The starting design was a 77-residue minibinder directed against a STAS domain-containing protein.

Target: MRHRPMASNDQLQRNGDTLAVSGVLDRAAVTDLWPRALAQLAGARTLDLSGVQRLDSAGVAMLAELAARLRSNGNGTVVGKASGLDELCAAYRLSPSLDFQA

Starting binder: DEIKRLAKEIEKLEKKIKKAIKKMKDKELKKEGKKHVKEVEGLFDDVLKNRNPQTAPELQIIILEAKLYLNFPRNTQ

Predicted complex (target, then binder):
């Protein structure tokens, strides 16, 4: 089993209506981020991905769920471009706003 | 207790994915679906070996990944 990286407060920031995610989003990182992201999601309207440097399927899974919860609160918005996200979206048929396409 | 409950949810999702794969007629989609089931089984096996520490957030992320895989080859709902 790999070392479990400690996700810092830097990987998740709430700035007003915006929840910003950054850094490497592998399963170890998102496991740490997930409960913190849920705690900060209330009232957020924007998910900002511009700081994400790398992610895998676990990262995409978390981000897609966060985006879905934002949409359920109203017109949630996904902004920024994460490195590697376009390839994963194509594989799982997700739109750039992380919504499942038919 | 929480770990066991989440592991049971993962098992149910695995069964749903396997059932969806059996209904597929496209040979290439079926092969890809089996690949996803193997990936979920691998994540699940770490829990079932019961010597690797797993936390509720880890299992919750695994569940989200399984749901992502369920939507990949064909939306069955």
């Amino acid at each position: 089993m790999r070392h479990r990286p400690m996700a810092s407060n830097d990987q998740l920031q709430r700035n007003g209506d915006t929840l910003a995610v950054s850094g490497v989003l592998d399963r170890a990182a998102v496991t740490d981020l997930w409960p913190r992201a849920l705690a900060q999601l209330a009232g957020a309207r924007t998910l900002d991905l511009s700081g994400v440097q790398r992610l895998d399927s676990a990262g995409v899974a978390m981000l897609a769920e966060l985006a879905a919860r934002l949409r359920s609160n109203g017109n949630g918005t996904v902004v920024g471009k994460a490195s590697g996200l376009d390839e994963l979206c194509a594989a799982y048929r997700l739109s750039p706003s992380l919504d499942f396409q038919a | 207790d929480e770990i066991k409950r989440l592991a049971k949810e993962i098992e149910k999702l695995e069964k749903k994915i396997k059932k969806a794969i059996k209904k597929m007629k496209d040979k290439e989609l079926k092969k890809e679906g089996k690949k996803h089931v193997k990936e979920v089984e691998g994540l699940f096996d770490d829990v079932l070996k019961n010597r690797n520490p797993q936390t509720a957030p880890e299992l919750q992320i695994i569940i989200l990944e399984a749901k992502l895989y369920l939507n990949f080859p064909r939306n069955t709902q």

The binder lay against the target mainly through its third helix, which ran from target Thr31, Trp34 and Pro35, past Ser57 and Ala61, to Tyr92, Arg93 and Phe100. Binder Leu43, in the second helix, rested on target Arg27. All structures and binding effects were predicted by computation, and none was measured. Each mutant was built on and compared with the template, the best design up to that point. Mutated positions were in the binder's third helix unless noted.

## Mutant 1

Asn71Arg/Arg74Leu replaced an asparagine that contacted target Phe100 and hydrogen-bonded through its backbone to Arg93, and an arginine that grazed Arg93. Predicted binding was about that of the template, which was kept. Arg71 retained only the Phe100 contact and Leu74 made no steady contact, suggesting that the lost interactions mattered little here.

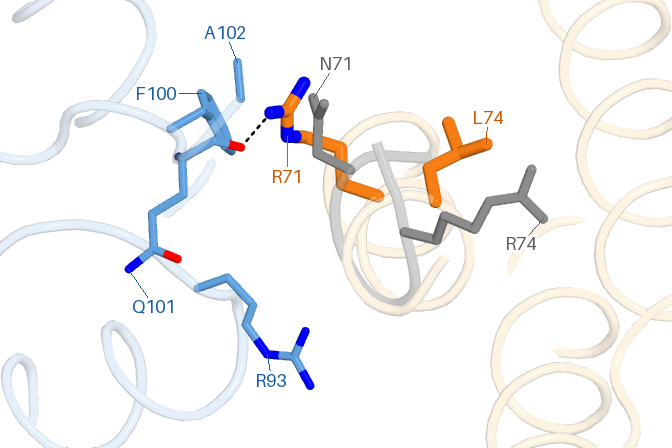
Asn71Arg/Arg74Leu near target Arg93 and Phe100, with old side chains gray, new ones orange and target residues blue. The close-ups each come from a single predicted structure, whose polar contacts are dashed; the text follows the consensus of the predictions, so the two can differ.

## Mutant 2

Leu64Glu/Glu65Asp changed a leucine lying on target Trp34 and Glu65, and a glutamate hydrogen-bonded to target Ser57 and the Ala58 backbone. The mutant was predicted to bind far more loosely and was discarded. No reliable pose emerged. A new carboxylate beside target Glu65 may have been repelled, and aspartate may have been too short for the hydrogen bonds.

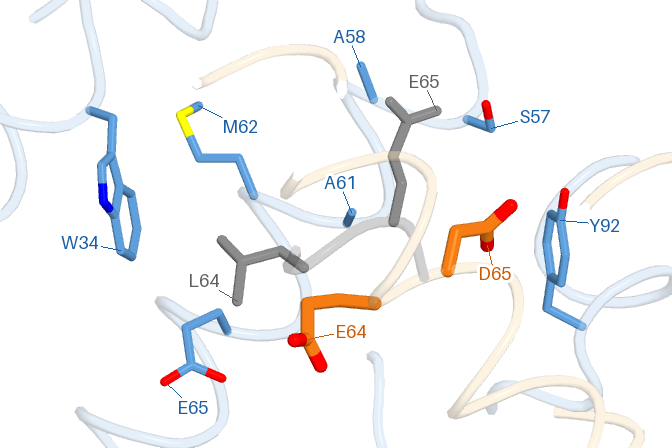
Leu64Glu/Glu65Asp laid onto the template's pose, near target Trp34, Ser57, Ala58 and Glu65.

## Mutant 3

His36Phe/Leu68Met altered a second-helix histidine that brushed target Tyr92 and a leucine nestled against target Val60, Ala61, Tyr92 and Phe100. The modelled binder was roughly equivalent, and the template stayed. Phe36 only grazed target Arg27. Met68 traded target Phe100 for Ser57 but kept the other contacts, so this nonpolar patch apparently accepted either side chain.

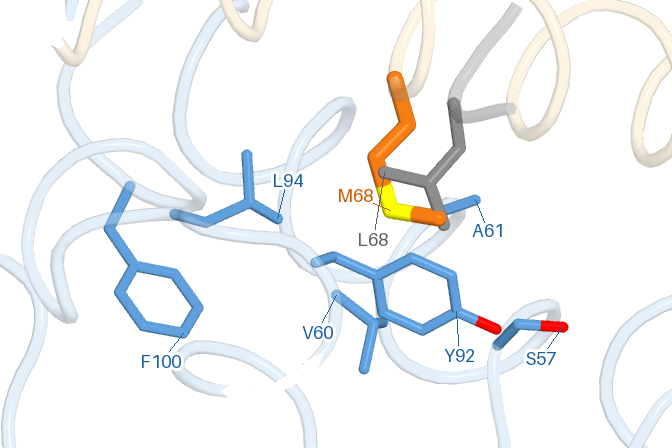
Leu68Met among target Ser57, Val60, Ala61, Tyr92 and Phe100.

## Mutant 4

His36Ser/Leu64Trp replaced the same peripheral histidine and the leucine on target Trp34 and Glu65. The predicted interaction lost strength, and the mutant was dropped. Ser36 had no stable contact. Trp64 kept both partners, but binder Gln60 lost its hydrogen bond to target Trp34, perhaps displaced by the bulky indole.

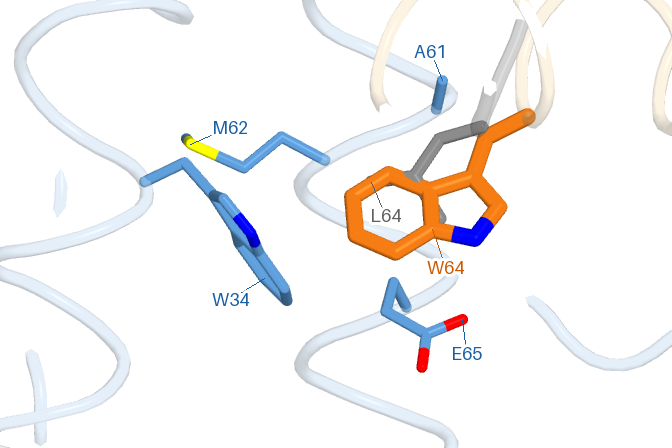
Leu64Trp beside target Trp34 and Glu65.

## Mutant 5

Gln60Phe/Phe72Tyr changed the glutamine hydrogen-bonded to target Trp34 and a phenylalanine resting on target Ala91 and Tyr92. The result was a weaker predicted binder, which was not kept. Its pose was uncertain, leaving open whether the missing glutamine amide or the added hydroxyl was responsible.

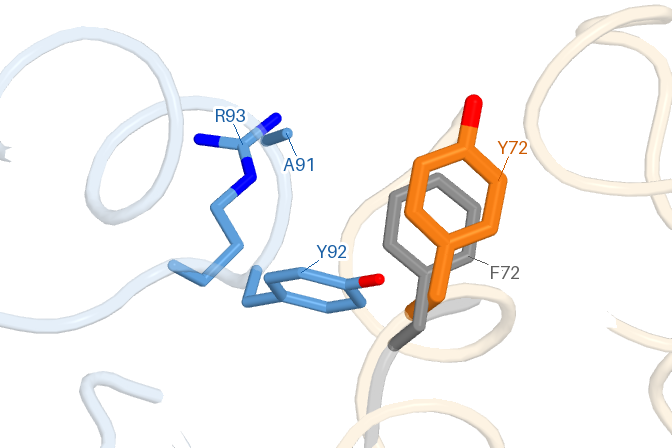
Phe72Tyr near target Ala91, Tyr92 and Arg93.

## Mutant 6

Pro57Ser/Phe72Met replaced a proline against target Pro35 and the phenylalanine on target Ala91 and Tyr92. This mutant was predicted to bind much more tightly and became the template. Ser57 lightly touched target Thr31, Trp34 and Pro35, while Met72 lay on target Tyr92. Binder Glu58 gained a salt bridge, and Ile62 a packing contact, with target Arg27. Less rigid residues at both ends may have let the helix settle, though neither mutation was tested alone.

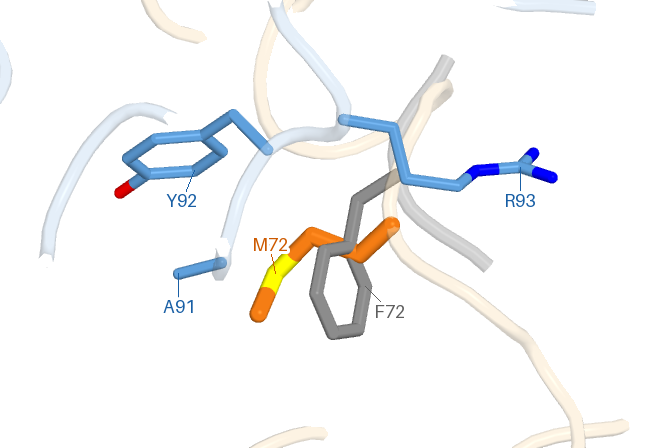
Phe72Met beside target Ala91, Tyr92 and Arg93.

## Mutant 7

Glu65Tyr/Asn71Phe removed a glutamate that now paired with target Arg27 as well as Ser57 and Ala58, and an asparagine hydrogen-bonded to the backbone of target Tyr92 and Arg93. The computed binder was far poorer and was discarded. It had no dependable pose, plausibly because the rings could not reproduce these polar interactions.

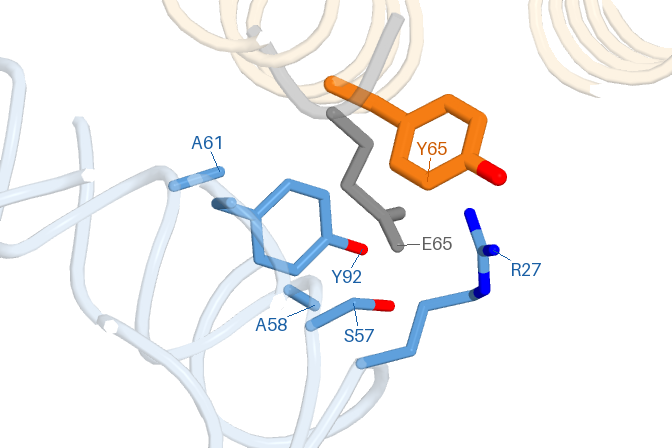
Glu65Tyr near target Arg27, Ser57 and Ala58.

## Mutant 8

Glu58Pro/Tyr69Trp changed a glutamate that paired with target Arg27 and touched Thr31, and a tyrosine skimming target Tyr92. The predicted interaction lost much of its strength, so the template stood. Pro58 kept only the Thr31 contact, Trp69 remained marginal, and binder Asn71 lost its hydrogen bonds to target Arg93. Proline, which lacks both a charge and a backbone NH, may have unsettled the helix.

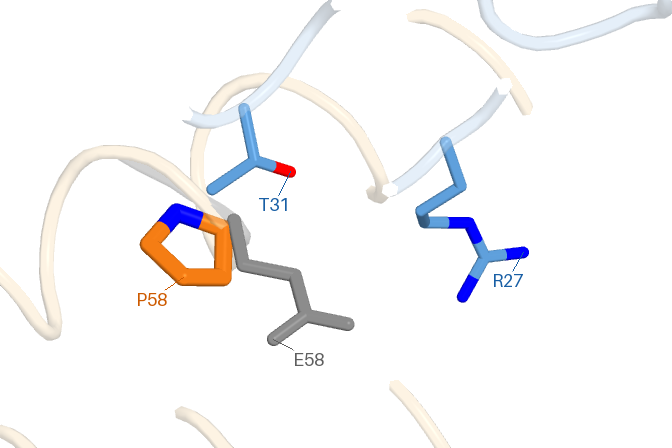
Glu58Pro near target Arg27 and Thr31.

## Mutant 9

Leu64Phe/Leu68Lys replaced one leucine on target Trp34, Ala61 and Glu65 and another on target Val60, Ala61, Tyr92 and Phe100. The mutant ended up a much weaker predicted binder and was dropped. The pose shifted: Phe64 moved into the patch Leu68 had filled, Lys68 kept only Tyr92 and Phe100, and binder Glu39 and Glu65 lost salt bridges to target Arg27. The nonpolar patch probably disfavored lysine's charge.

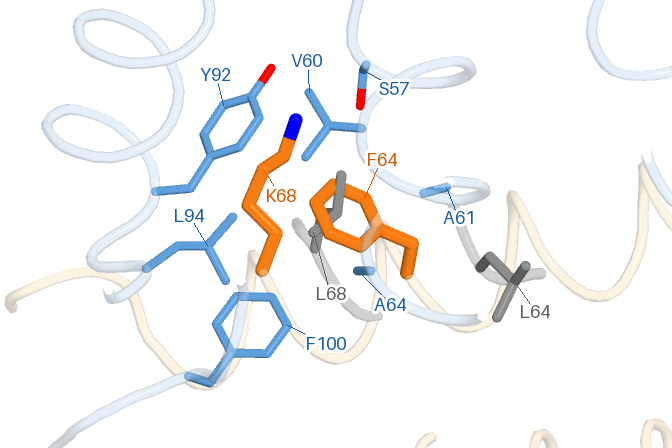
Leu64Phe/Leu68Lys among target Val60, Ala61, Tyr92, Leu94 and Phe100.

## Mutant 10

Tyr69Met/Met72Leu altered the tyrosine skimming target Tyr92 and the methionine packed against it. Binding was predicted to loosen, and the template was retained. Met69 stayed marginal, Leu72 made no lasting contact, and binder Glu58 lost its salt bridge. The shorter, branched leucine may have failed to reach Tyr92.

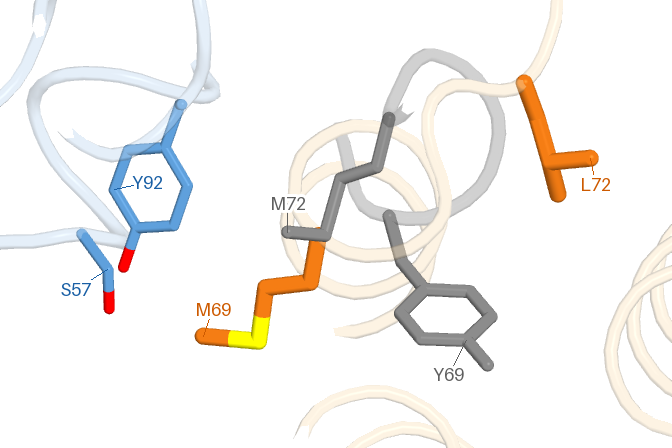
Tyr69Met/Met72Leu near target Ser57 and Tyr92, with the old binder laid onto the new pose.

## Mutant 11

Asn71Ile/Met72Arg replaced the asparagine bonded to the target backbone and the methionine on target Tyr92. The modelled binder was poorer and was not adopted. Ile71 touched target Phe100 without hydrogen bonding, and Arg72 still lay on Tyr92. Since position 71 had tolerated arginine in mutant 1, the cost may have come from isoleucine's branching or the charge at 72.

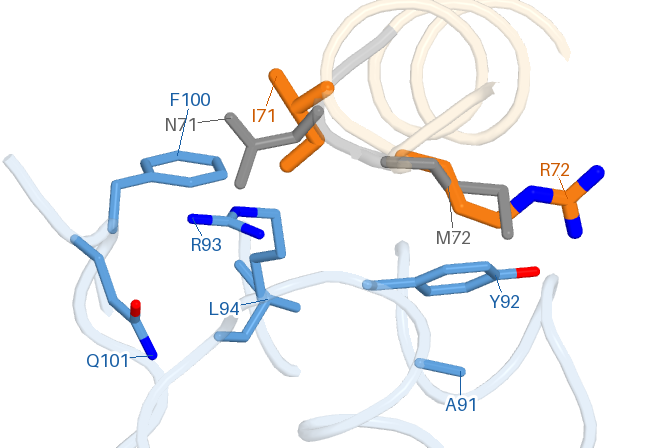
Asn71Ile/Met72Arg near target Tyr92, Arg93 and Phe100.

## Mutant 12

Glu39Trp/Ser57Asn changed a second-helix glutamate paired with target Arg27 and the serine lightly touching target Thr31, Trp34 and Pro35. The predicted interaction weakened greatly, and the mutant was discarded. Trp39 packed against Arg27 and Asn57 against Pro35, while binder Glu58 and Ile62 lost their hold on Arg27. The larger side chains may have crowded this end of the interface.

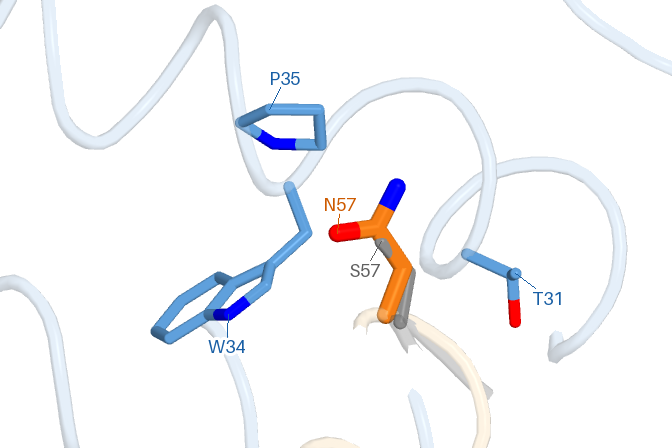
Ser57Asn beside target Thr31, Trp34 and Pro35.

## Mutant 13

Glu58Lys/Leu64Trp replaced another partner of target Arg27 and the leucine on target Trp34, Ala61 and Glu65. The outcome was a far weaker predicted binder, leaving the template unchanged. Lys58 touched only target Thr31, and Trp64 lacked the Trp34 contact. Repulsion between lysine and Arg27 probably added to a poor tryptophan fit.

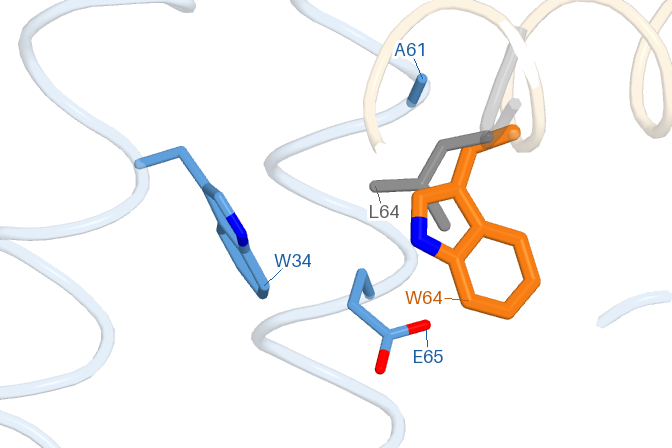
Leu64Trp near target Trp34, Ala61 and Glu65.

## Mutant 14

Leu64Phe/Pro73Ile changed the same leucine and a proline resting on target Arg93. The mutant was predicted to bind far more tightly and became the template. Phe64 kept all three of leucine's partners, whereas Ile73 made no steady contact. Binder Ser57 gained a hydrogen bond to the target Thr31 backbone and Leu43 packed against target Arg27, although binder Glu39 and Glu58 lost their salt bridges. Phenylalanine may have filled its site better with Leu68 present, and removing proline may have steadied the helix, but the effects were not separated.

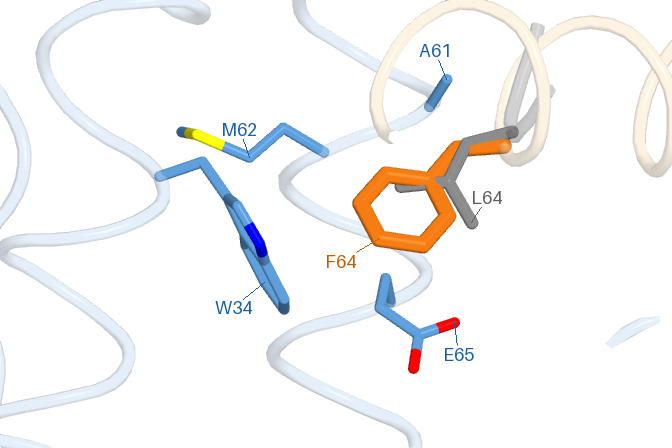
Leu64Phe against target Trp34, Ala61 and Glu65.

## Mutant 15

Ile61Arg/Leu68Ala replaced an isoleucine on target Val30 and Ala58 and the leucine now on target Ala61, Tyr92 and Leu94. The computed binder was much poorer and was dropped. No pose could be assigned with confidence. Arginine likely suited its nonpolar site badly, and alanine would have left a cavity.

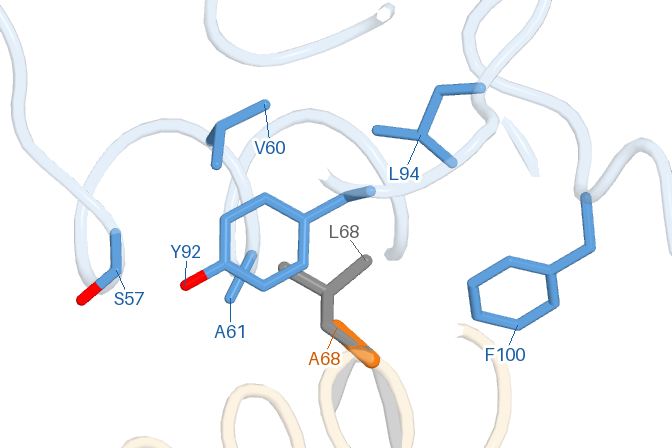
Leu68Ala laid onto the template's pose, near target Ala61, Tyr92 and Leu94.

## Mutant 16

His36Glu/Glu65Met altered the second-helix histidine, now without steady contacts, and the glutamate bonded to target Arg27, Ser57 and Ala58. The predicted interaction fell far below the template's, and the mutant was discarded. Glu36 stayed clear of the target, and Met65 merely packed against Ala58. Loss of the salt bridge and hydrogen bonds was the likely cause.

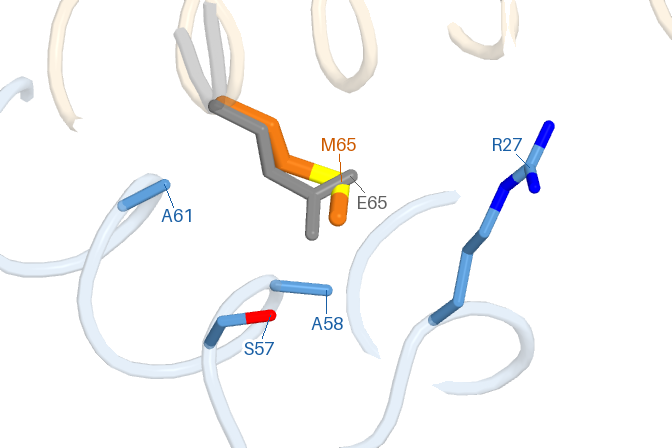
Glu65Met near target Arg27, Ser57 and Ala58.

## Mutant 17

Ile61Met/Glu65Gln changed the isoleucine on target Val30 and Ala58 and the same glutamate. The mutant was a weaker predicted binder and was not kept. Met61 touched target Val30, Thr31 and Trp34. Gln65 preserved the hydrogen bond to target Ser57 but not the bonds to Arg27 or the Ala58 backbone, suggesting that a neutral amide only partly replaced the carboxylate.

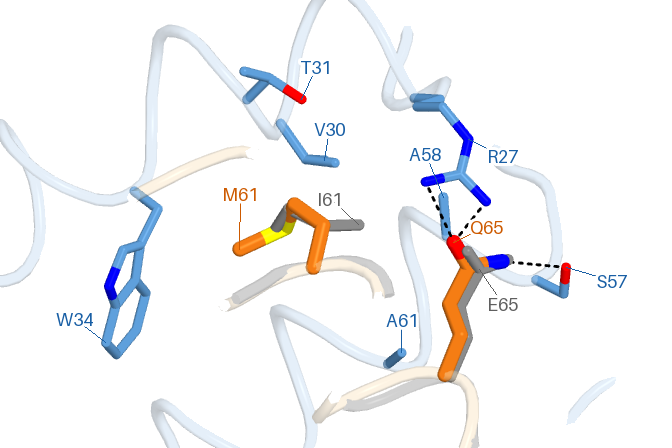
Ile61Met/Glu65Gln among target Arg27, Val30, Trp34, Ser57 and Ala58.

## Mutant 18

Gln54Ser/Phe64Asn replaced a loop glutamine that touched target Thr31 and hydrogen-bonded to Asp32, and the phenylalanine on target Trp34, Ala61 and Glu65. Binding was predicted to be looser, so the template stayed. Ser54 only grazed Thr31, and Asn64 lost Trp34. Both side chains were probably too short to maintain the original contacts.

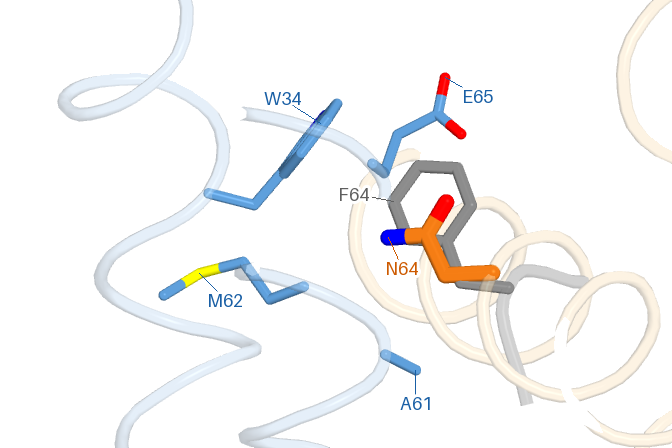
Phe64Asn near target Trp34, Ala61 and Glu65.

## Mutant 19

Glu41Lys/Asn75Gln changed a second-helix glutamate with no steady target contact and an asparagine that lay on target Arg93 and bonded to it through the backbone. The modelled binder was about equivalent, and the template was retained. Lys41 remained out of contact. Gln75 still touched Arg93 but hydrogen-bonded to the target Gln101 backbone instead, apparently an even exchange.

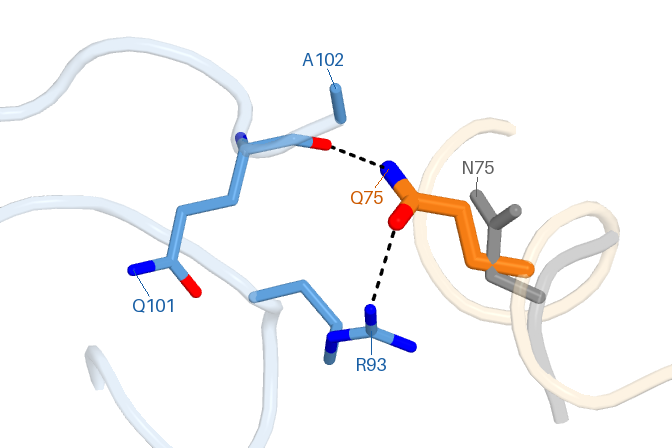
Asn75Gln near target Arg93, Gln101 and Ala102.

## Final design

The best design was mutant 14, carrying Pro57Ser/Leu64Phe/Phe72Met/Pro73Ile. It was predicted to bind far better than the starting design, with a confidently modelled interface.

Final binder: DEIKRLAKEIEKLEKKIKKAIKKMKDKELKKEGKKHVKEVEGLFDDVLKNRNPQTASELQIIIFEAKLYLNMIRNTQ

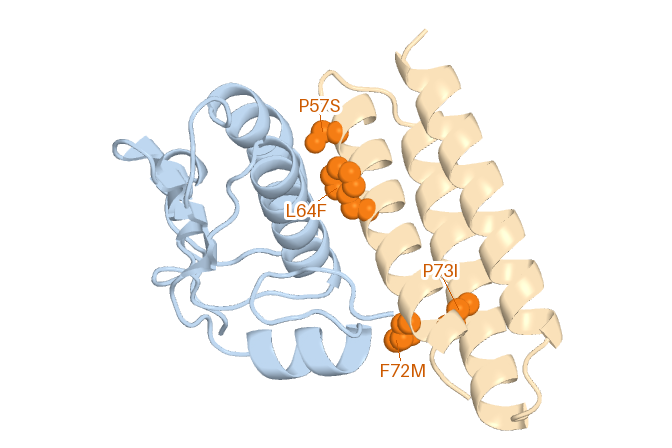
The final complex, with the target pale blue, the binder pale orange and side chains differing from the start as orange spheres.

Because mutations came in pairs, single-position preferences were inferred. The predictions favored a helix with a nonpolar face: binder Ile61 on target Val30 and Ala58, Phe64 on target Trp34 and Ala61, leucine or methionine at 68 on target Ala61 and Tyr92, and Met72 on target Tyr92. They also favored binder Glu65, linking target Arg27, Ser57 and Ala58, as every replacement tried accompanied weaker predicted binding. At the edges, the preferred design had a small serine at binder position 57, hydrogen bonds from binder Gln54 and Asn71, and no proline at 57, 58 or 73. The predictions argued against charges on the nonpolar face, tryptophan at 64, alanine at 68, and lysine at 58, near target Arg27.